The starting design, an 87-residue minibinder of three helices, lay with its second and third helices against the target, a 3',5'-cyclic-nucleotide phosphodiesterase from Pseudomonadota (possibly a single domain of it). All structures and binding outcomes here are predictions from a modelled interface, not measurements.

Target sequence: MKRLFTAMASAALFAAAGSAMAQEEYNTVPAGDAQYRQCLTRVNNLYTGGDERSPIRGQNKAQAYCTCLWNETPEDFKGNLSKFADSERGKKLDRICTKYSAWD

Starting design: NYSLKEILGVIVIVMELNKEADEILSNPEEATIEEVEQIIRVLEQEAFLLFRMLKPADPFPAGGEDTFEEAKKNIEKLNDLLDKMRQ

The two are predicted to dock like this:
Amino acid sequence: MKRLFTAMASAALFAAAGSAMAQEEYNTVPAGDAQYRQCLTRVNNLYTGGDERSPIRGQNKAQAYCTCLWNETPEDFKGNLSKFADSERGKKLDRICTKYSAWD
Amino acid sequence: NYSLKEILGVIVIVMELNKEADEILSNPEEATIEEVEQIIRVLEQEAFLLFRMLKPADPFPAGGEDTFEEAKKNIEKLNDLLDKMRQ
């Protein structure tokens, strides 16, 4: 099966959603957001490799991980997103956001 | 919002895209910049759709989480390849 053919077949599934630009919006966090910056600080203190390139254009791994948590953590939670990810409530998000950022 | 059939269908699509990515990465001299750019775009789009489907699911459909993880790693590798090709 040719690469271009497979890509075209996959694109047909997106037409109904009309949401290709939603990914760019998802990857945008307001500049200076306190929870996002606190997340970056904590994960860079706890883990190595945060400065490595991620699969998210323009973001390193710490940025992609914390962007994922910022979007997915319940809106009424006002604490450190990285601490939420360490909690029992947040362990599923920790798992999926680790994969989102491709952080080993 | 998403039926099991829809979720499984997207998993299969992303698995096929992961196979195409693996083929390119195994023999990169046979790929063009345009082919790599196109695979990155489609894989990004389909993986994001899969991500949206996986967020509310508990448990995740068989292999969906691993397929998503592989897709993100392949996007990273393909972007690295694209950077090298453009030098």
């Amino acid at each position: 099966m040719k690469r271009l053919f497979t890509a075209m077949a996959s694109a047909a599934l997106f037409a109904a959603a009309g949401s290709a630009m939603a990914q760019e919006e998802y990857n945008t966090v307001p500049a200076g957001d306190a929870q996002y910056r606190q997340c970056l600080t904590r994960v860079n203190n706890l883990y190595t490799g945060g400065d490595e390139r991620s699969p998210i254009r323009g973001q390193n791994k710490a940025q992609a991980y914390c962007t994922c948590l910022w979007n997915e953590t319940p809106e009424d939670f006002k604490g450190n997103l990285s601490k939420f990810a360490d909690s029992e409530r947040g362990k599923k998000l920790d798992r999926i956001c680790t994969k989102y950022s491709a952080w080993d | 919002n998403y039926s099991l059939k829809e979720i499984l269908g997207v998993i299969v699509i992303v698995m096929e895209l992961n196979k195409e990515a693996d083929e390119i990465l195994s023999n990169p001299e046979e790929a063009t910049i345009e082919e790599v750019e196109q695979i990155i775009r489609v894989l990004e789009q389909e993986a994001f759709l899969l991500f949206r489907m996986l967020k509310p699911a508990d448990p995740f459909p068989a292999g969906g989480e691993d397929t998503f993880e592989e897709a993100k790693k392949n996007i990273e590798k393909l972007n690295d390849l694209l950077d090298k090709m453009r030098q």

The middle of the interface was aromatic. Binder Phe48 rested on target Ala22, Gln23 and Tyr26, Phe51 on Tyr26, Cys68, Ile96 and Tyr100, and Phe68 on Ile96, Lys99 and Tyr100. Further along the third helix, binder Lys72, Ile75 and Glu76 gathered around Pro55 in a target loop. Salt bridges surrounded this core, joining binder Glu44 to target Arg57, Lys55 to Glu72, Glu65 to Arg95 and Lys99, Glu76 to Lys61, and Asp80 and Asp83 to Arg53. Each step was compared with the parent sequence, meaning the best design up to that point.

The first step was Lys55Leu, at the end of the second helix, and computed binding went up sharply. The leucine gave up the salt bridge with target Glu72 but still leaned against that residue, and a backbone hydrogen bond to target Lys92 appeared. A nonpolar side chain probably suited this spot better than a positive charge so near a target lysine. The edit entered the parent sequence.

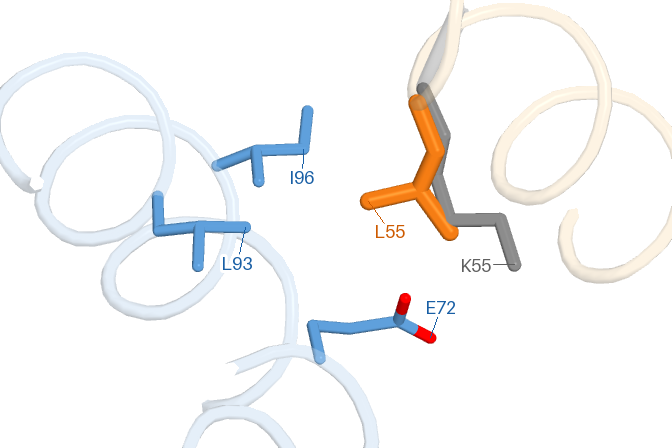
Lys55Leu, with the old side chain gray, the new one orange, and target Glu72, Leu93 and Ile96 blue. Only one of the repeated predictions is pictured each time, with dashes for its possible hydrogen bonds; the text follows the consensus of the predictions, so the two can differ.

Phe48Ile/Leu55Trp, both in the second helix, was strongly disfavored by the calculation. The variant could not be placed reliably, so there were no new contacts to read. Tryptophan may have been too bulky beside target Glu72 and Lys92, or the branched isoleucine may have fitted poorly against Tyr26, but the pairing left the blame unassigned. Neither edit was kept.

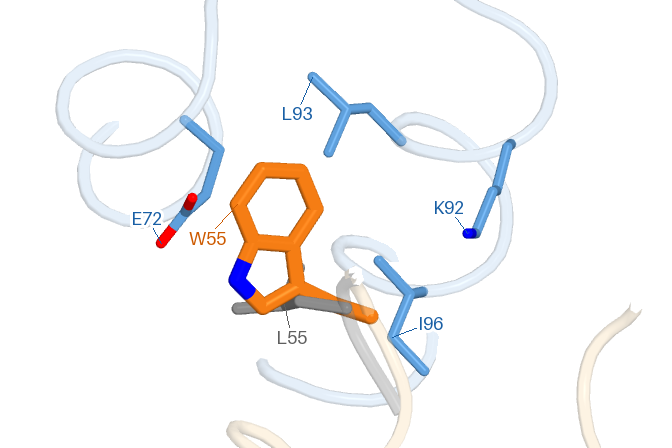
Leu55Trp laid onto the earlier pose, with target Glu72, Lys92, Leu93 and Ile96.

With Ile13Tyr/Glu69Asp, computed binding went down. In the first helix, Ile13 had only grazed target Ser10 and Phe14, whereas the tyrosine settled on Ala12. In the third, Glu69 had lain against target Lys99, though close to the like charge of Asp104, and the shorter aspartate hardly reached the lysine. That lost reach was a plausible cost, although the tyrosine could also have been responsible. The pair was dropped.

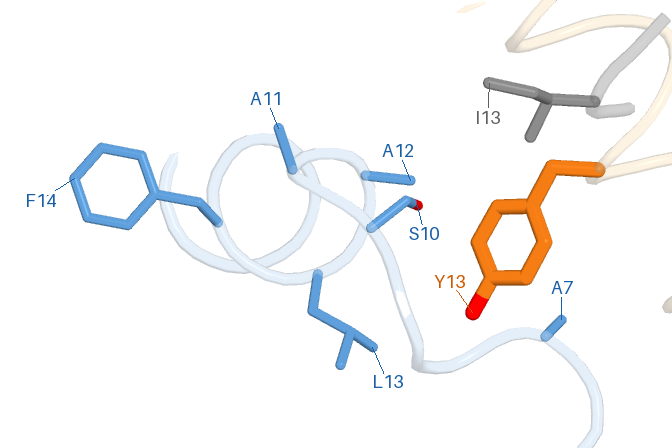
Ile13Tyr among target residues including Ser10, Ala12 and Phe14.

Gln38Leu, early in the second helix, left computed binding about where it was. The glutamine had no lasting partner, and the leucine found target Met8, but this peripheral nonpolar contact apparently added little. The parent sequence stood.

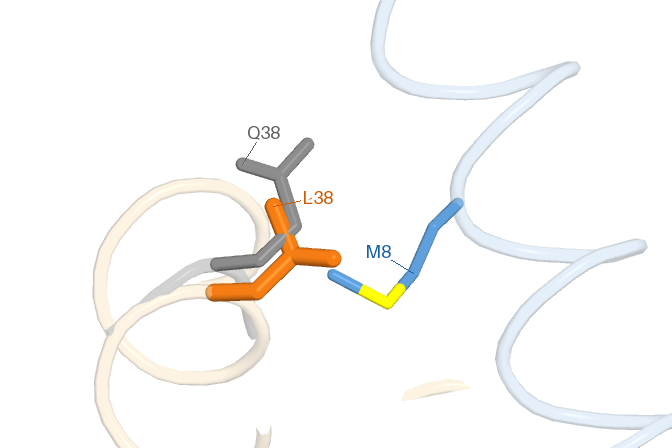
Gln38Leu beside target Met8.

Leu54Ile/Glu76Val was computed to be favorable. In the second helix, Leu54 had merely brushed target Lys92 and Ile96; the isoleucine made a backbone hydrogen bond to the former and packed against the latter. In the third helix, Val76 traded the glutamate's salt bridge with target Lys61 for close contact with Arg53, Ser54 and Pro55. Elsewhere, binder Phe60 came away from Lys92 and Ile96, and Glu65 shifted its packing from Lys99 to Ile96. A snugger fit at either edited site could explain the gain, and both edits were carried forward.

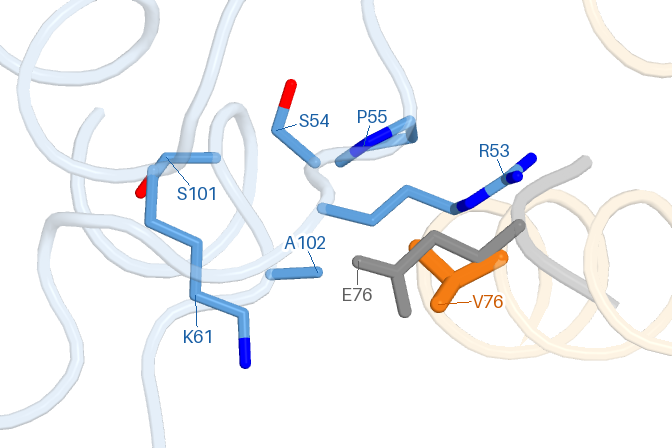
Glu76Val with nearby target residues, including Arg53, Ser54, Pro55 and Lys61.

The calculation was indifferent to Val42Glu in the second helix. Where valine had made no steady contact, glutamate formed a salt bridge with target Arg3. Exposed ion pairs often barely repay the cost of shedding water, which may have been the case here, and the valine stayed.

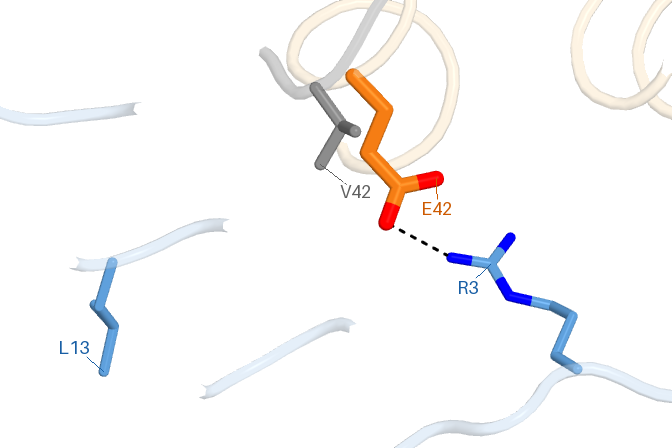
Val42Glu with target Arg3 and Leu13.

Gln38Glu made no appreciable difference to computed binding and was set aside. Unlike the glutamine, the glutamate lay against target Met8. Leucine had done the same with the same result, suggesting that this contact mattered little whatever its chemistry.

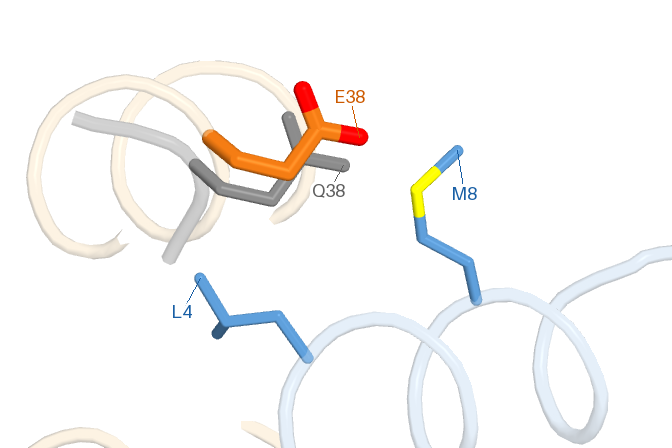
Gln38Glu near target Leu4 and Met8.

Lys72Met, in the third helix, was favored by the calculation. Both side chains packed against target Pro55 and Tyr100, so the partners alone did not explain the gain. Methionine is about as long and flexible as lysine, and it probably filled the space between those rings without the penalty of partly burying a charge. It joined the parent sequence.

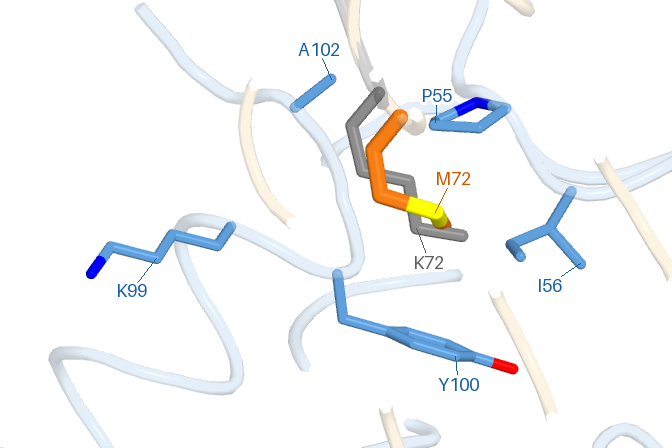
Lys72Met with target Pro55, Ile56, Lys99, Tyr100 and Ala102.

Glu30Phe, in the loop between the first two helices, was computed to be neutral. The glutamate had just skimmed target Met1, and the phenylalanine found no stable surface for its ring to cover. It was not adopted.

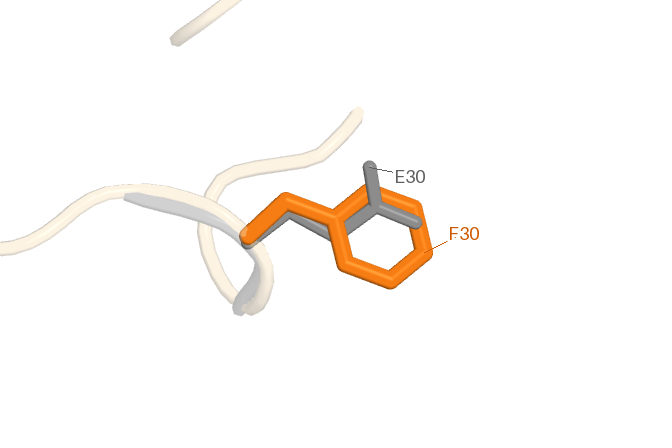
Glu30Phe, with the old binder laid onto the new pose and no target residue near enough to draw.

Computed binding held level with Glu30Val/Lys73Leu. Val30 stayed clear of the target, while Leu73 in the third helix kept the lysine's faint touch on target Ala102 and lost that on Asp104. Binder Glu35 also came to rest on target Met1. Neither new side chain seemed buried enough to profit from being nonpolar, and the parent sequence was unchanged.

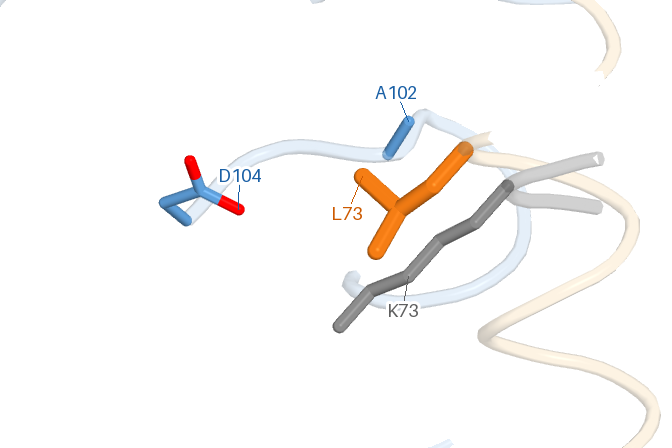
Lys73Leu beside target Ala102 and Asp104.

Gln38Phe was neither favored nor disfavored by the calculation. The ring only glanced off target Met8, while binder Arg41 picked up a contact with target Arg57. Aliphatic, acidic and aromatic replacements had now all behaved like the unengaged glutamine, which remained in place.

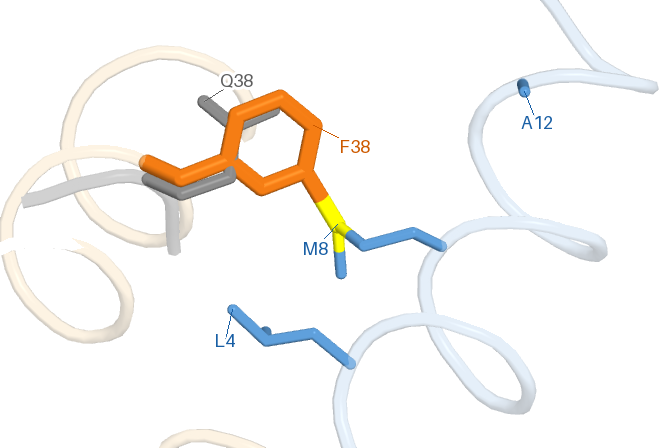
Gln38Phe with target Leu4, Met8 and Ala12.

After Gln38Glu/Glu44Gln, computed binding was much the same. Glu38 had no steady partner this time. Further along the second helix, Gln44 replaced the salt bridge to target Arg57 with a hydrogen bond to the backbone of Pro55. Binder Tyr2 and Glu6 also met target Phe14, and binder Gln45 met Gly18. One polar interaction may have stood in for the other, and neither edit was retained.

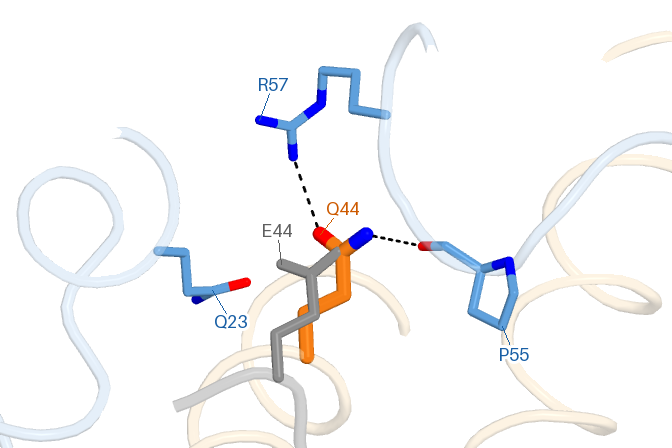
Glu44Gln with target Gln23, Pro55 and Arg57.

Lys5Ser/Asn79Met came out even in the calculation and was not taken up. Position 5, in the first helix, had no regular target contact before or after. In the third helix, methionine preserved the asparagine's packing and backbone hydrogen bond with target Arg53. New contacts from binder Glu20, Gln38 and Ile39 to target Leu4 brought no evident benefit.

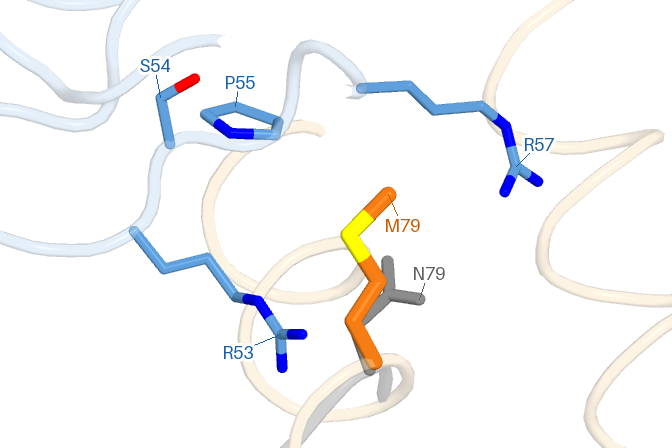
Asn79Met against target Arg53, Ser54, Pro55 and Arg57.

Phe48Leu scarcely moved computed binding. The leucine kept target Gln23, let go of Ala22 and Tyr26, and reached Tyr100, so nonpolar packing seemed sufficient here without an aromatic ring. This cast some suspicion on the tryptophan in Phe48Ile/Leu55Trp, although isoleucine and leucine differ in shape and need not behave alike. The parent sequence kept Phe48.

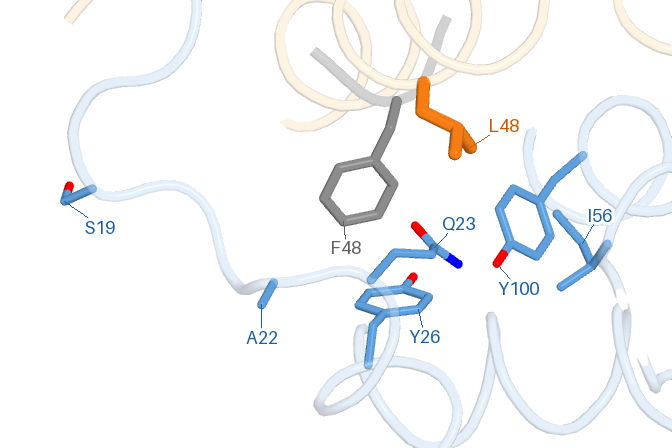
Phe48Leu among target residues including Ala22, Gln23, Tyr26 and Tyr100.

For Val42Glu/Asn79Phe, the calculation showed no real preference. Val42 had lightly touched target Ala12, and the glutamate held no contact, not even its earlier bridge to Arg3. Phe79 maintained the backbone hydrogen bond and packing with target Arg53 and spread onto Pro55 and Arg57. The wider footprint gave no visible return, for reasons the contacts did not reveal, and the pair was left out.

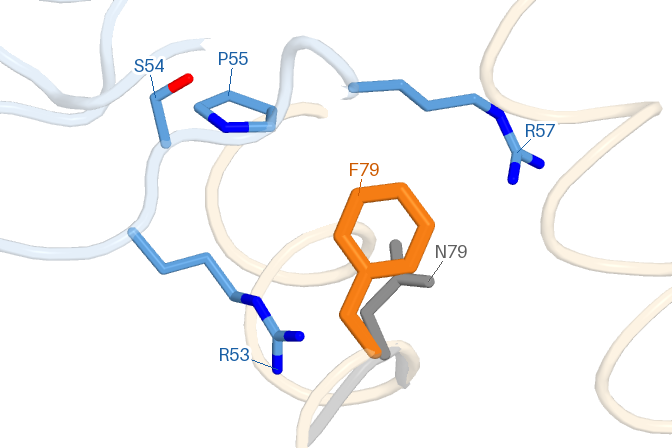
Asn79Phe, with the old binder laid onto the new pose, beside target Arg53, Ser54, Pro55 and Arg57.

Ala57Glu, in the loop after the second helix, was neutral by computation. Its backbone hydrogen bond to target Lys92 survived, but binder Ile54 and Leu55 lost theirs, and Ile54 slipped off target Ile96. In exchange, binder Phe60 returned to Lys92 and Ile96, and Glu65 packed against target Arg95. These shifts may have cancelled, and the alanine was kept.

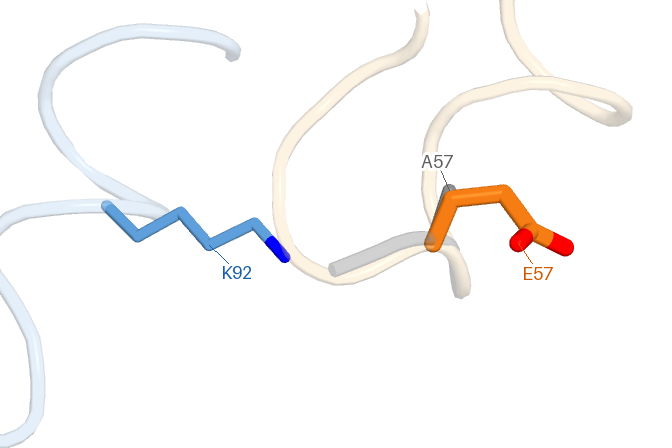
Ala57Glu next to target Lys92.

Ala31Tyr/Asn79Asp left computed binding essentially unchanged and was not carried forward. Loop position 31 engaged nothing in either form, and Asp79 met target Arg53 just as asparagine had, without adding a salt bridge. Every residue tried at 79 preserved the backbone hydrogen bond, which may explain the position's tolerance.

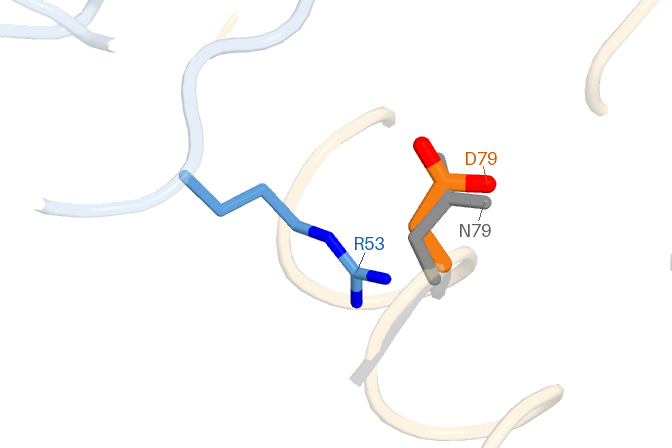
Asn79Asp beside target Arg53.

Glu20Asp, in the first helix, had little effect on computed binding. The glutamate had been in marginal contact with target Leu4, and the aspartate rested on Arg3. Binder Glu6, Gln45 and Phe48 gained contacts with target Phe14, Gly18 and Tyr100, respectively, apparently without adding much. The parent sequence stayed as it was.

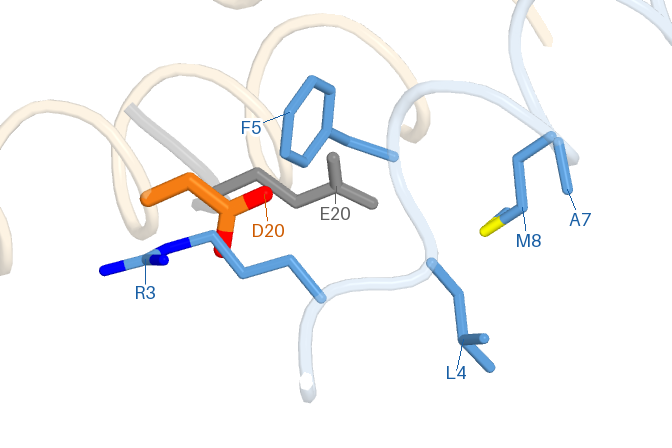
Glu20Asp with target Arg3, Leu4, Phe5, Ala7 and Met8.

The best design overall carried Leu54Ile/Lys55Leu/Lys72Met/Glu76Val, and its computed binding was far above that of the start, with a confidently predicted interface.

Final design: NYSLKEILGVIVIVMELNKEADEILSNPEEATIEEVEQIIRVLEQEAFLLFRMILPADPFPAGGEDTFEEAMKNIVKLNDLLDKMRQ

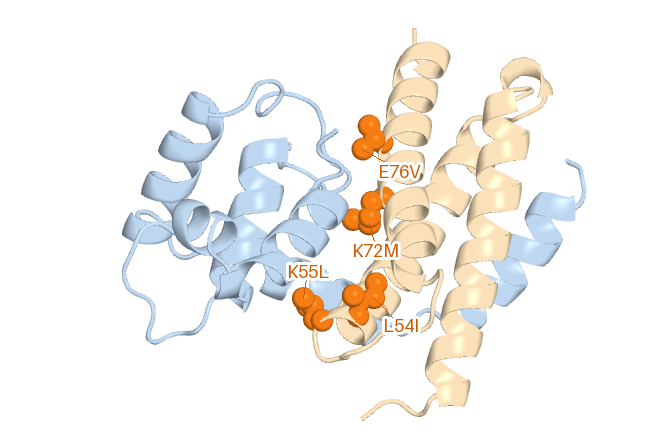
The final complex, with the target pale blue, the binder pale orange and the side chains that differ from the start as orange spheres.

Taken together, the predictions favored a nonpolar face on the binder's second and third helices. Phe48, Phe51 and Phe68 covered the target patch around Tyr26, Ile96 and Tyr100, with leucine an acceptable substitute at 48. Met72, Ile75 and Val76 enclosed target Pro55, while Ile54, Leu55 and Ala57 held target Lys92 through backbone hydrogen bonds. The clearest preference was for medium-sized hydrophobic side chains over lysine at binder positions 55 and 72; the branched residues at 54 and 76 were supported only as a pair.

Around that core, the favored design kept acidic residues at 44, 65, 69, 80 and 83 facing the target's arginines and Lys99, although glutamine was tolerated at 44 and position 79 accepted varied chemistry. The combinations to avoid were isoleucine at 48 with tryptophan at 55, and tyrosine at 13 with aspartate at 69. Extra contacts with the target's N-terminal stretch brought no predicted gain, whereas uncharged packing within the main interface was favored even at the price of a salt bridge.